Interviewer: The target is an ASCH domain-containing protein: MMIRSSPTRMRTSTASRPPDNISTPTMKPTTPPPAPFEDAVTFQFGDSPELADALLTLVLAGTKTATCGALHHFNDDEPVPRAGRRDVVLDGKGRPACVIETTSILIQRFDQVDEAFAVAEGEGPFPVWRDEHIAYFERNGGYAPDMLLVCERFRVVHIFDRQAS

The starting nanobody is: EVQLVESGGGLVQPGGSLRLSCAASGFTISDFVMSWVRQAPGKGLEWIGVIQEDDRAHYNPSLKSLVTISRDNSKNTLYLQMNSLRAEDTATYYCARGPLIIIEGKPSPGGIWGQGTTVTVSS

Predicted complex (target, then binder):
Amino acid sequence: MMIRSSPTRMRTSTASRPPDNISTPTMKPTTPPPAPFEDAVTFQFGDSPELADALLTLVLAGTKTATCGALHHFNDDEPVPRAGRRDVVLDGKGRPACVIETTSILIQRFDQVDEAFAVAEGEGPFPVWRDEHIAYFERNGGYAPDMLLVCERFRVVHIFDRQAS
Amino acid sequence: EVQLVESGGGLVQPGGSLRLSCAASGFTISDFVMSWVRQAPGKGLEWIGVIQEDDRAHYNPSLKSLVTISRDNSKNTLYLQMNSLRAEDTATYYCARGPLIIIEGKPSPGGIWGQGTTVTVSS
């Protein structure tokens, strides 16, 4: 099994412009999820704390209902989601923020992503989605137009009460 | 008409090997991403692997050492070679033409899927 260097593996959802090309996948220490979710897969969106917070905001607002990641980034510690699996989303400080439930999985080439899915990621029109994801994959393992993505749709099923610090 | 037909399933002893076939008709297999998926009794669909148009294959990491996907374009047929089989590999095995869509643990009605072939590994 190829292990990336973080116990919390970031799920690629969209390209935003935080510090790119970081060869350090570990972001920060995480807070364990509370019961009953203490055994759930946890992750942050994106590849920086700032991107994690920005994407989480879109999820909590209901405008982001989809995310994608490169197929070859998934591993035994972060398997491809199955429909019905519930994952804990962490904020940029590694605190549990919400629980999402995967409702569908689509494995397709990057160049097969359609506008409806891109808009469901909540980050703007399709050309913005495309350019930001190309940039994201270029800094995270490489981009090719025929690379395979795991395209996931989800719903929020729980929101944690987080105290500002 | 577009059709996928899986074959080669059956009863196999633990530690055994089996090759499944997926015969395609109505389209050229090398023009599409093709996938293998399985469903164990009482479980949801589990992705096994995919093969791209240029024969690059990608596998579920938990199965990577046990499976190989290949195709014979002259026969328009996709294959899944499975080795070192265990009881937990008992499942119905399906091939699918990409893109692969799974909704609520079930094949999407809009996807192109075979009817499946059953593999039973008797422990």
């Amino acid at each position: 099994m190829m292990i990336r260097s973080s116990p919390t593996r970031m799920r690629t959802s969209t390209a935003s412009r935080p510090p790119d090309n970081i060869s350090t996948p570990t972001m920060k220490p995480t807070t364990p999820p509370p019961a009953p979710f203490e055994d759930a897969v946890t992750f942050q969106f994106g590849d920086s704390p700032e991107l994690a917070d920005a994407l989480l905001t879109l999820v909590l607002a209901g405008t982001k209902t989809a995310t994608c990641g490169a197929l070859h980034h998934f591993n035994d510690d972060e398997p491809v989601p199955r429909a019905g699996r519930r994952d804990v989303v962490l904020d940029g400080k590694g605190r549990p923020a919400c629980v999402i439930e995967t409702t569908s999985i689509l494995i397709q080439r990057f160049d097969q992503v359609d506008e409806a899915f891109a808009v469901a990621e909540g980050e703007g029109p399709f050309p913005v989605w495309r350019d930001e994801h190309i940039a994201y994959f270029e800094r995270n393992g490489g981009y090719a137009p025929d690379m395979l993505l795991v395209c996931e749709r989800f719903r929020v099923v729980h929101i944690f009460d987080r105290q500002a610090s | 008409e577009v059709q996928l037909v899986e074959s080669g399933g059956g009863l196999v002893q633990p530690g055994g090997s089996l090759r499944l076939s997926c015969a395609a008709s109505g389209f050229t297999i090398s023009d599409f991403v093709m996938s293998w998926v399985r469903q164990a009794p009482g479980k949801g669909l589990e992705w096994i692997g995919v093969i791209q148009e240029d024969d690059r294959a990608h596998y579920n990491p938990s199965l990577k050492s046990l499976v190989t996907i290949s195709r014979d374009n002259s026969k328009n047929t996709l294959y899944l070679q499975m080795n070192s089989l265990r009881a937990e590999d008992t499942a119905t095995y399906y091939c699918a033409r990409g893109p692969l869509i799974i909704i609520e643990g079930k094949p999407s009605p809009g996807g192109i899927w075979g009817q499946g072939t059953t593999v039973t590994v008797s422990s």

Designer: The structures and binding effects, however plausible, are all computed rather than measured.

Interviewer: Numbering each chain sequentially, binder Ile103 in CDR3 grazes target Thr103 and Ser104. What happens to binding with p.Ile103Thr?

Designer: It probably improves, making this mutant the template. Threonine also brushes target Ala83, while binder Glu104 settles against Ala83 and loses its backbone hydrogen bond to target Thr103. A small polar residue may suit this lightly engaged spot.

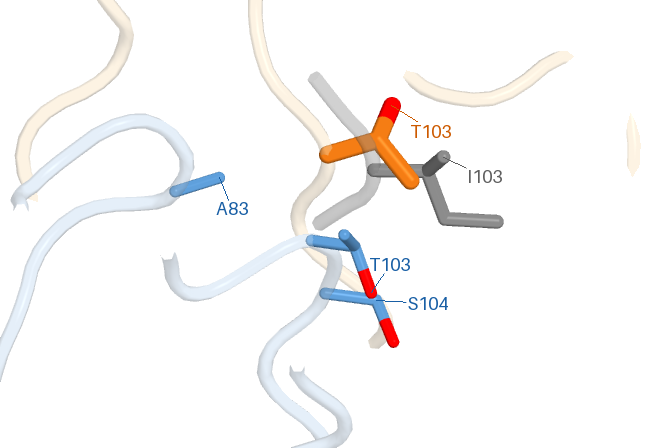
Binder p.Ile103Thr, old side chain gray and new orange, with target Ala83, Thr103 and Ser104 in blue. The close-ups each come from a single predicted structure, whose polar contacts are dashed; the text goes by what most predictions agree on, which may be fewer bonds.

Interviewer: Binder Leu100 shares a backbone hydrogen bond with target Ile107. Does p.Leu100Ile improve affinity?

Designer: No, predicted affinity is steady, so the template stays. Isoleucine only skims the target strand at Ile105 to Ile107, while binder Pro61 gains packing against target Phe74, perhaps offsetting the lost bond.

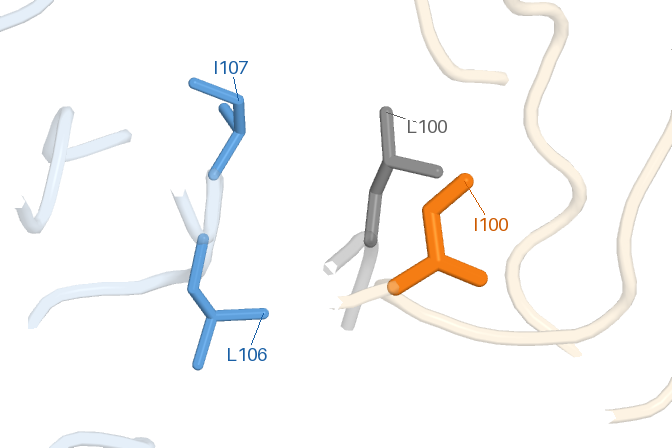
Binder p.Leu100Ile beside target Leu106 and Ile107.

Interviewer: How would p.Leu100Met, at that same backbone-bonded position, change engagement?

Designer: It is predicted to weaken it greatly, with no reliable binding arrangement emerging. Flexible methionine may fit here less well than branched leucine or isoleucine.

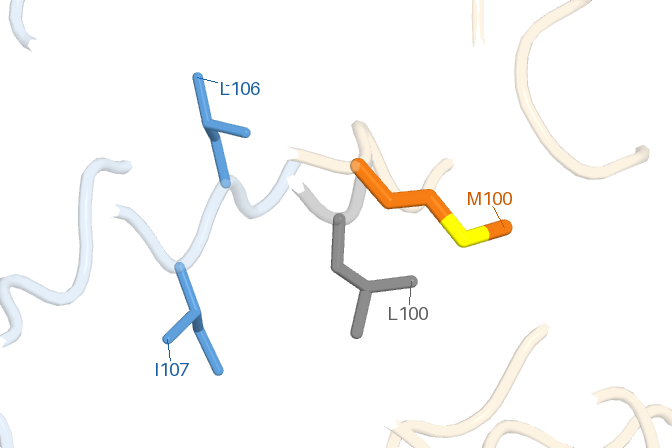
Binder p.Leu100Met beside target Leu106 and Ile107.

Interviewer: Binder Glu53 forms a salt bridge with target Arg109, His58 rests on target Leu71 and Leu148, and Pro99 meets target Gln108. Would p.Glu53Gln, p.His58Met and p.Pro99Leu, together with p.Leu100Met, leave binding unaffected?

Designer: No, predicted binding drops sharply, and the binder cannot be placed with confidence. Met100 alone could account for that, so the others cannot be judged.

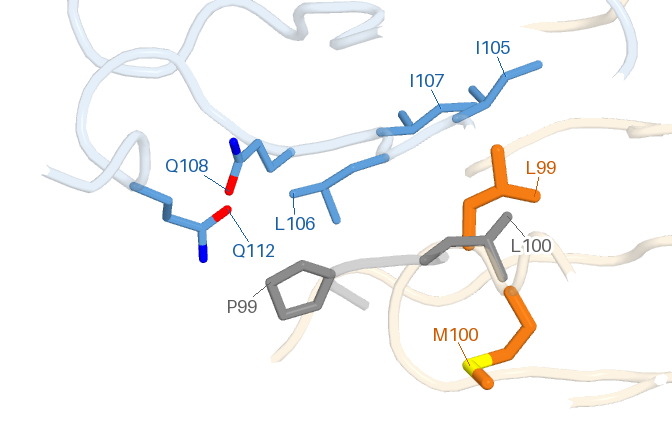
Binder p.Pro99Leu and p.Leu100Met overlaid on the template's pose, near target Ile107 and Gln108.

Interviewer: Binder Ile102 pairs its backbone with target Ile105. Is binding preserved, improved or reduced following p.Ile102Thr?

Designer: Greatly reduced, in the prediction, with no dependable complex. Threonine has the same backbone groups, so the side chain seems to matter, perhaps by supporting the loop's shape.

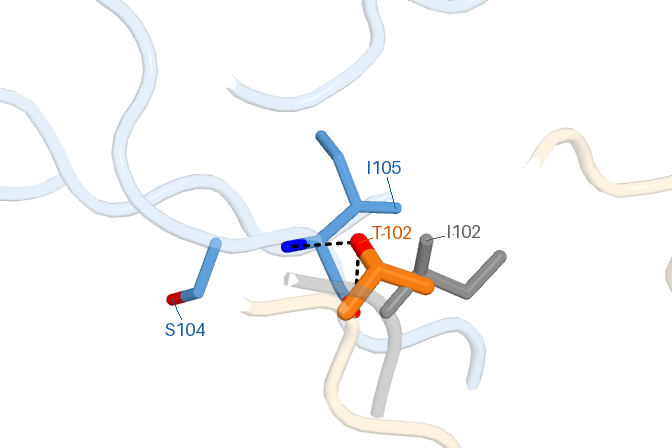
Binder p.Ile102Thr beside target Ser104 and Ile105.

Interviewer: Next come p.His58Tyr, p.Leu100Ile, p.Glu104Thr and p.Ser108Gly. Binder His58 contacts target Leu71 and Leu148, Leu100 bonds to target Ile107, Glu104 meets target Ala83 near target Glu101, and Ser108 has no stable partner. Does this mutant at least match the template?

Designer: Yes, it is predicted to surpass it and becomes the template. Tyr58 keeps both leucine contacts and Thr104 keeps Ala83, though Ile100 loses the backbone bond and binder Glu46 its salt bridge to target Arg82. Removing a negative charge near Glu101 may help, but that mutation is not isolated.

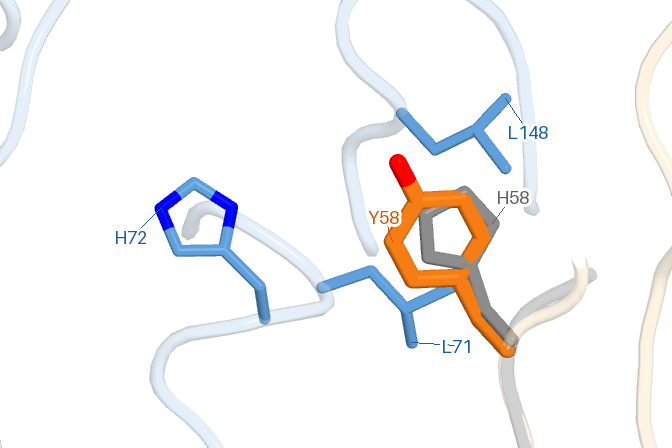
Binder p.His58Tyr with target Leu71, His72 and Leu148.

Interviewer: Binder Gln52 bonds to target Asp146's backbone and contacts target Leu148. Pro99 rests on target Gln108 and Gln112, Ile100 skims the strand, and Pro107 lacks steady contact. What happens with p.Gln52Leu, p.Pro99Lys, p.Ile100Leu and p.Pro107Leu?

Designer: Binding probably deteriorates severely, and the binder's placement becomes uncertain. Leucine cannot make Gln52's hydrogen bond, and losing two prolines may loosen CDR3, but the causes cannot be separated.

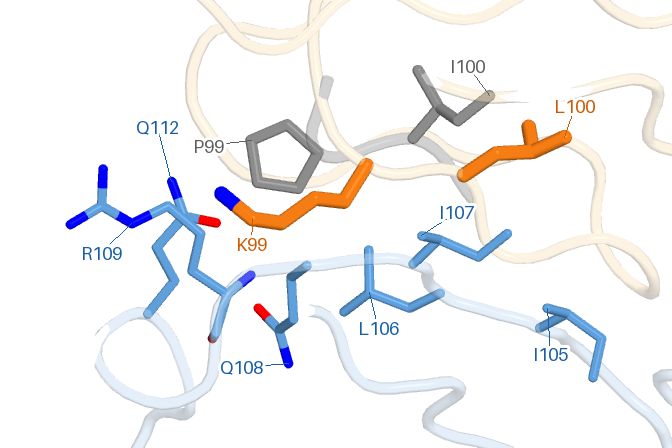
Binder p.Pro99Lys and p.Ile100Leu overlaid on the template's pose, near target Ile107, Gln108 and Gln112.

Interviewer: Binder Pro99, Ile100, Ile102 and Thr103 line the target strand from Gln108 back to Thr103. Do p.Pro99Gln, p.Ile100Met, p.Ile102Lys and p.Thr103Met improve affinity?

Designer: No, predicted affinity falls steeply, without a trustworthy complex. Positions 100 and 102 each appear sensitive alone, making them plausible causes.

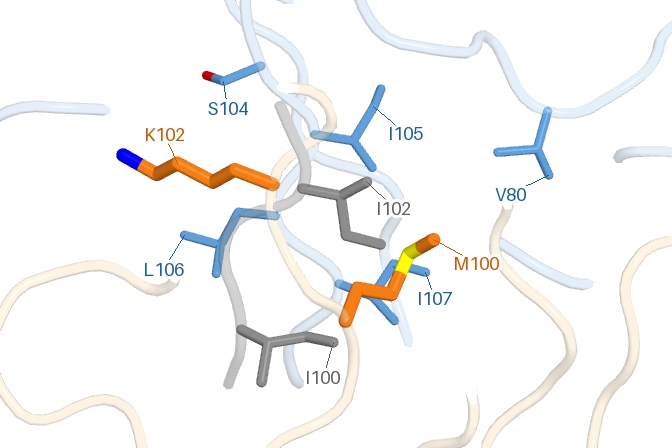
Binder p.Ile102Lys and p.Ile100Met overlaid on the template's pose, near target Val80, Ile105 and Ile107.

Interviewer: Binder Val50 and Tyr58 share target Leu148, Ile102 pairs with target Ile105, and Thr104 meets target Ala83. How would p.Val50Pro, p.Tyr58Phe, p.Ile102His and p.Thr104Arg change engagement?

Designer: Modelled engagement is far weaker, with no clear docking position. Losing Ile102 may be responsible, and proline could distort the binder's strand at position 50.

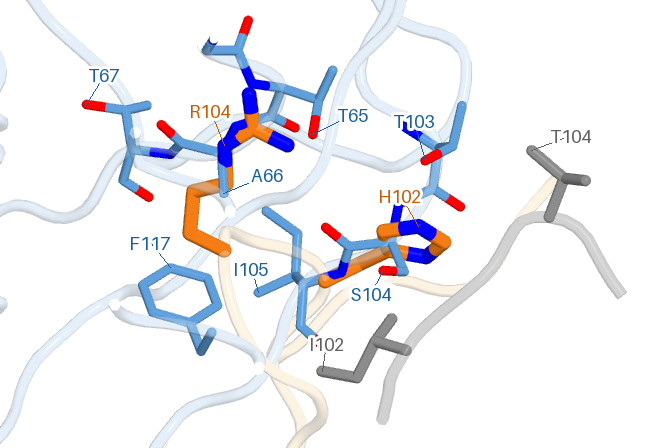
Binder p.Thr104Arg and p.Ile102His overlaid on the template's pose, near target Thr103, Ser104 and Ile105.

Interviewer: Binder Gly111 makes no lasting target contact. Is it true that p.Gly111Ala leaves binding unaffected?

Designer: No, binding is expected to drop. Alanine finds no partner either, and binder Glu46 regains its bridge to target Arg82, so the contacts don't explain the loss.

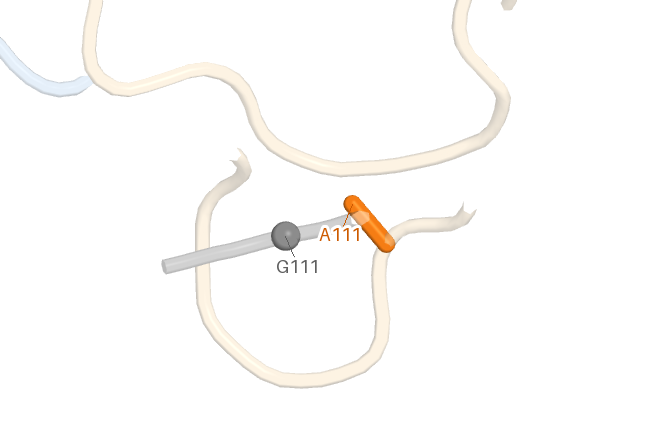
Binder p.Gly111Ala, with no target residue close enough to draw.

Interviewer: Binder Val33 lies against target Arg109, and Pro99 against target Gln108 and Gln112, while Phe32 and Gly105 lack steady contacts. Is binding preserved, improved or reduced following p.Phe32Tyr, p.Val33Gly, p.Pro99Lys and p.Gly105Glu?

Designer: Improved, as computed, and this becomes the template. Lys99 packs against target Leu106 and hydrogen-bonds to target Gln108, while the other three make no stable contact. Binder Glu46 bridges to target Arg82 again, although binder Lys43 brings a like charge nearby. Binder Asn60 replaces Trp47 against target Val80, and binder Val50's packing and Gln52's hydrogen bond disappear. Lys99 may contribute, but it also occurs in an earlier, much poorer mutant.

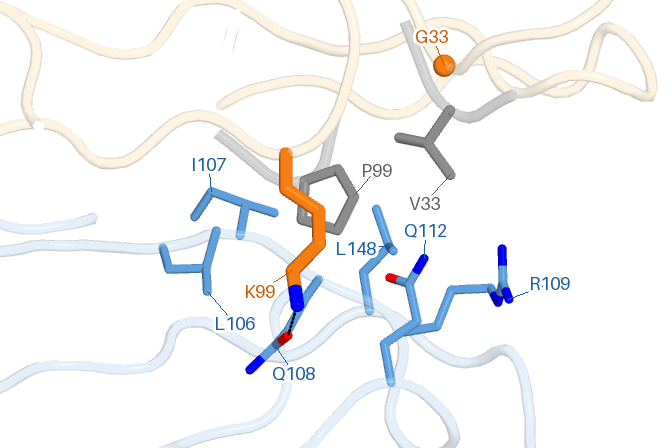
Binder p.Pro99Lys and p.Val33Gly with target Leu106, Gln108 and Arg109.

Interviewer: Neither Asp55 nor Lys106 in the binder touches the target consistently. I need something at least as good as the template. Does p.Asp55Gly with p.Lys106Gly clear that bar?

Designer: Yes, predicted binding is stronger, so both enter the template. Neither glycine engages the target, but binder Thr104 gains a backbone hydrogen bond with target Thr103. Added flexibility may let the loops settle.

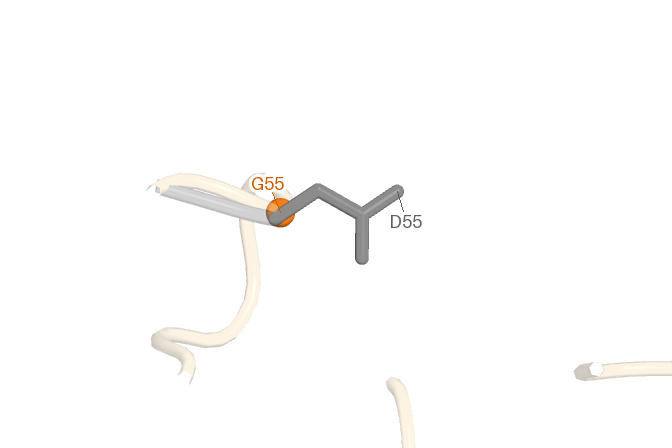
Binder p.Asp55Gly, with no target residue close enough to draw.

Interviewer: Binder Lys99 now forms a salt bridge with target Asp114 and, like Ile101, contacts target Leu106. Tyr59 grazes target Leu71, and Ile102 pairs with target Ile105. What happens with p.Tyr59Leu, p.Lys99Val, p.Ile101Leu and p.Ile102Tyr?

Designer: Binding probably deteriorates greatly. Val99 and Leu101 still meet Leu106, and Tyr102 even adds packing on Ile105 and a hydrogen bond to target Pro81's backbone. However, Leu59 loses touch and the Asp114 bridge is gone, which may outweigh those gains.

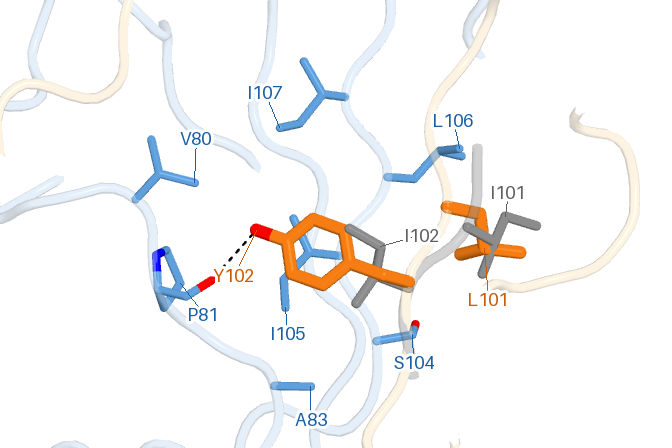
Binder p.Ile102Tyr and p.Ile101Leu with target Pro81, Ile105 and Leu106.

Interviewer: Binder Arg56 and Lys99 bridge to target Asp146 and Asp114 respectively, while binder Thr103 and Thr104 sit by target Ala83. Do p.Arg56Tyr, p.Lys99Phe, p.Thr103Ser and p.Thr104Leu improve affinity?

Designer: No, predicted affinity plunges. Ser103 keeps its light contacts, Phe99 covers target Leu106, Gln108 and Gln112, and Leu104 adds packing on target Thr103. Both salt bridges vanish, and extra packing apparently cannot compensate.

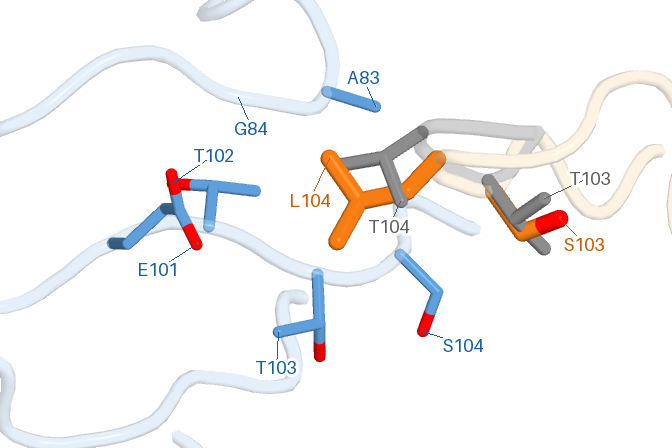
Binder p.Thr104Leu and p.Thr103Ser with target Ala83, Thr103 and Ser104.

Interviewer: Binder Ile100 brushes target Ile105, Leu106 and Ile107. How would p.Ile100Met change engagement?

Designer: It is expected to weaken it. Methionine loses the light Ile107 contact, again suggesting that a branched side chain fits better.

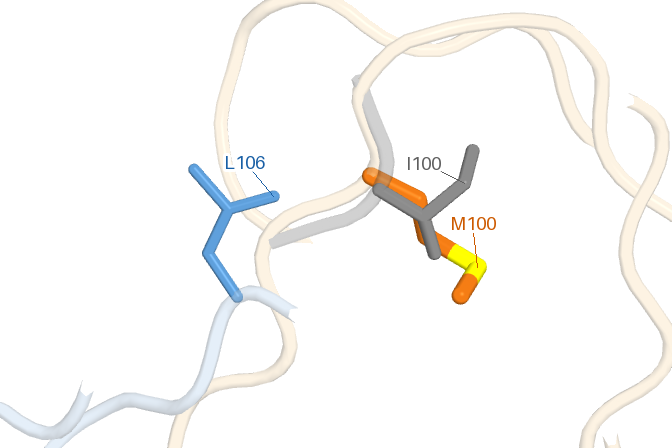
Binder p.Ile100Met beside target Leu106.

Interviewer: Binder Tyr59 grazes target Leu71, Lys99 holds target Asp114, Ile101 rests on target Leu106, and Thr103 skims target Ala83. Would p.Tyr59Arg, p.Lys99Gly, p.Ile101Gln and p.Thr103Ala leave binding unaffected?

Designer: No, computed binding drops steeply. Ala103 keeps its light contacts, but Arg59 has no steady partner, and Gly99 and Gln101 merely brush the strand. Losing both the salt bridge and the Leu106 packing is a likely cause.

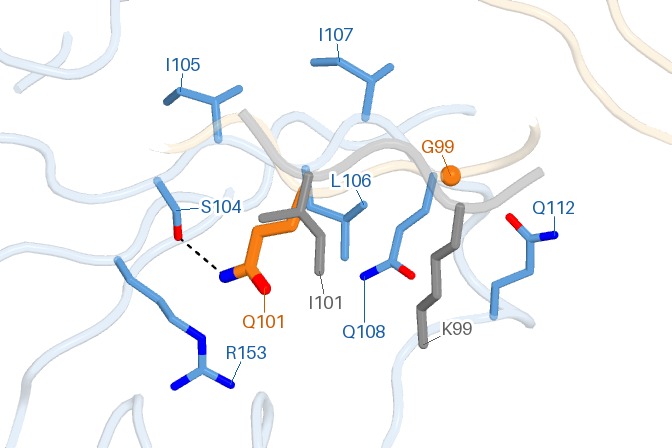
Binder p.Ile101Gln and p.Lys99Gly with target Leu106, Ile107 and Arg153.

Interviewer: Which design comes out best overall?

Designer: The current template, predicted to bind far better than the start. It carries p.Phe32Tyr, p.Val33Gly, p.Asp55Gly, p.His58Tyr, p.Pro99Lys, p.Leu100Ile, p.Ile103Thr, p.Glu104Thr, p.Gly105Glu, p.Lys106Gly and p.Ser108Gly.

Its sequence is: EVQLVESGGGLVQPGGSLRLSCAASGFTISDYGMSWVRQAPGKGLEWIGVIQEDGRAYYNPSLKSLVTISRDNSKNTLYLQMNSLRAEDTATYYCARGKIIITTEGPGPGGIWGQGTTVTVSS

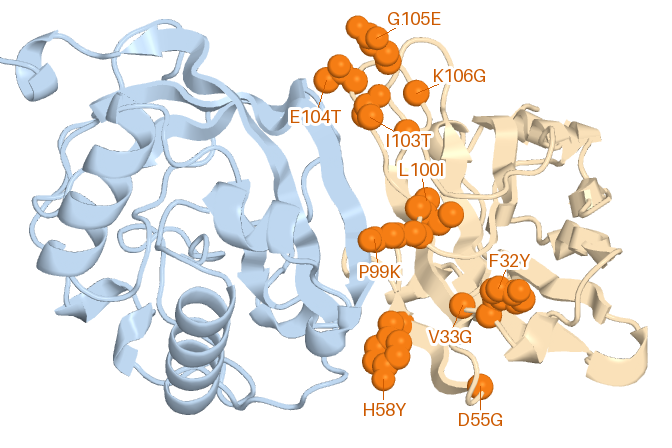
The final complex, target pale blue and binder pale orange, with side chains that differ from the start as orange spheres.

Interviewer: What does this target want from a binder?

Designer: The predictions favor a CDR3 lying along the target strand, with binder Ile102 and Thr104 pairing backbones with target Ile105 and Thr103. They favor leucine or isoleucine at binder position 100, a hydrophobic residue at 101 against target Leu106, and small, polar threonine at 103.

Around that strand, binder Glu46, Glu53, Arg56 and Lys99 complement the charges of target Arg82, Arg109, Asp146 and Asp114 respectively. The rings of binder Trp47, Tyr58 and Pro61 cover hydrophobic target Leu71, Phe74, Ile107 and Leu148.

Single mutations argue against Met100, Thr102 and Ala111 in the binder. Combined mutants also caution against other replacements of Ile102, and against trading the salt bridges at 56 and 99 for more packing.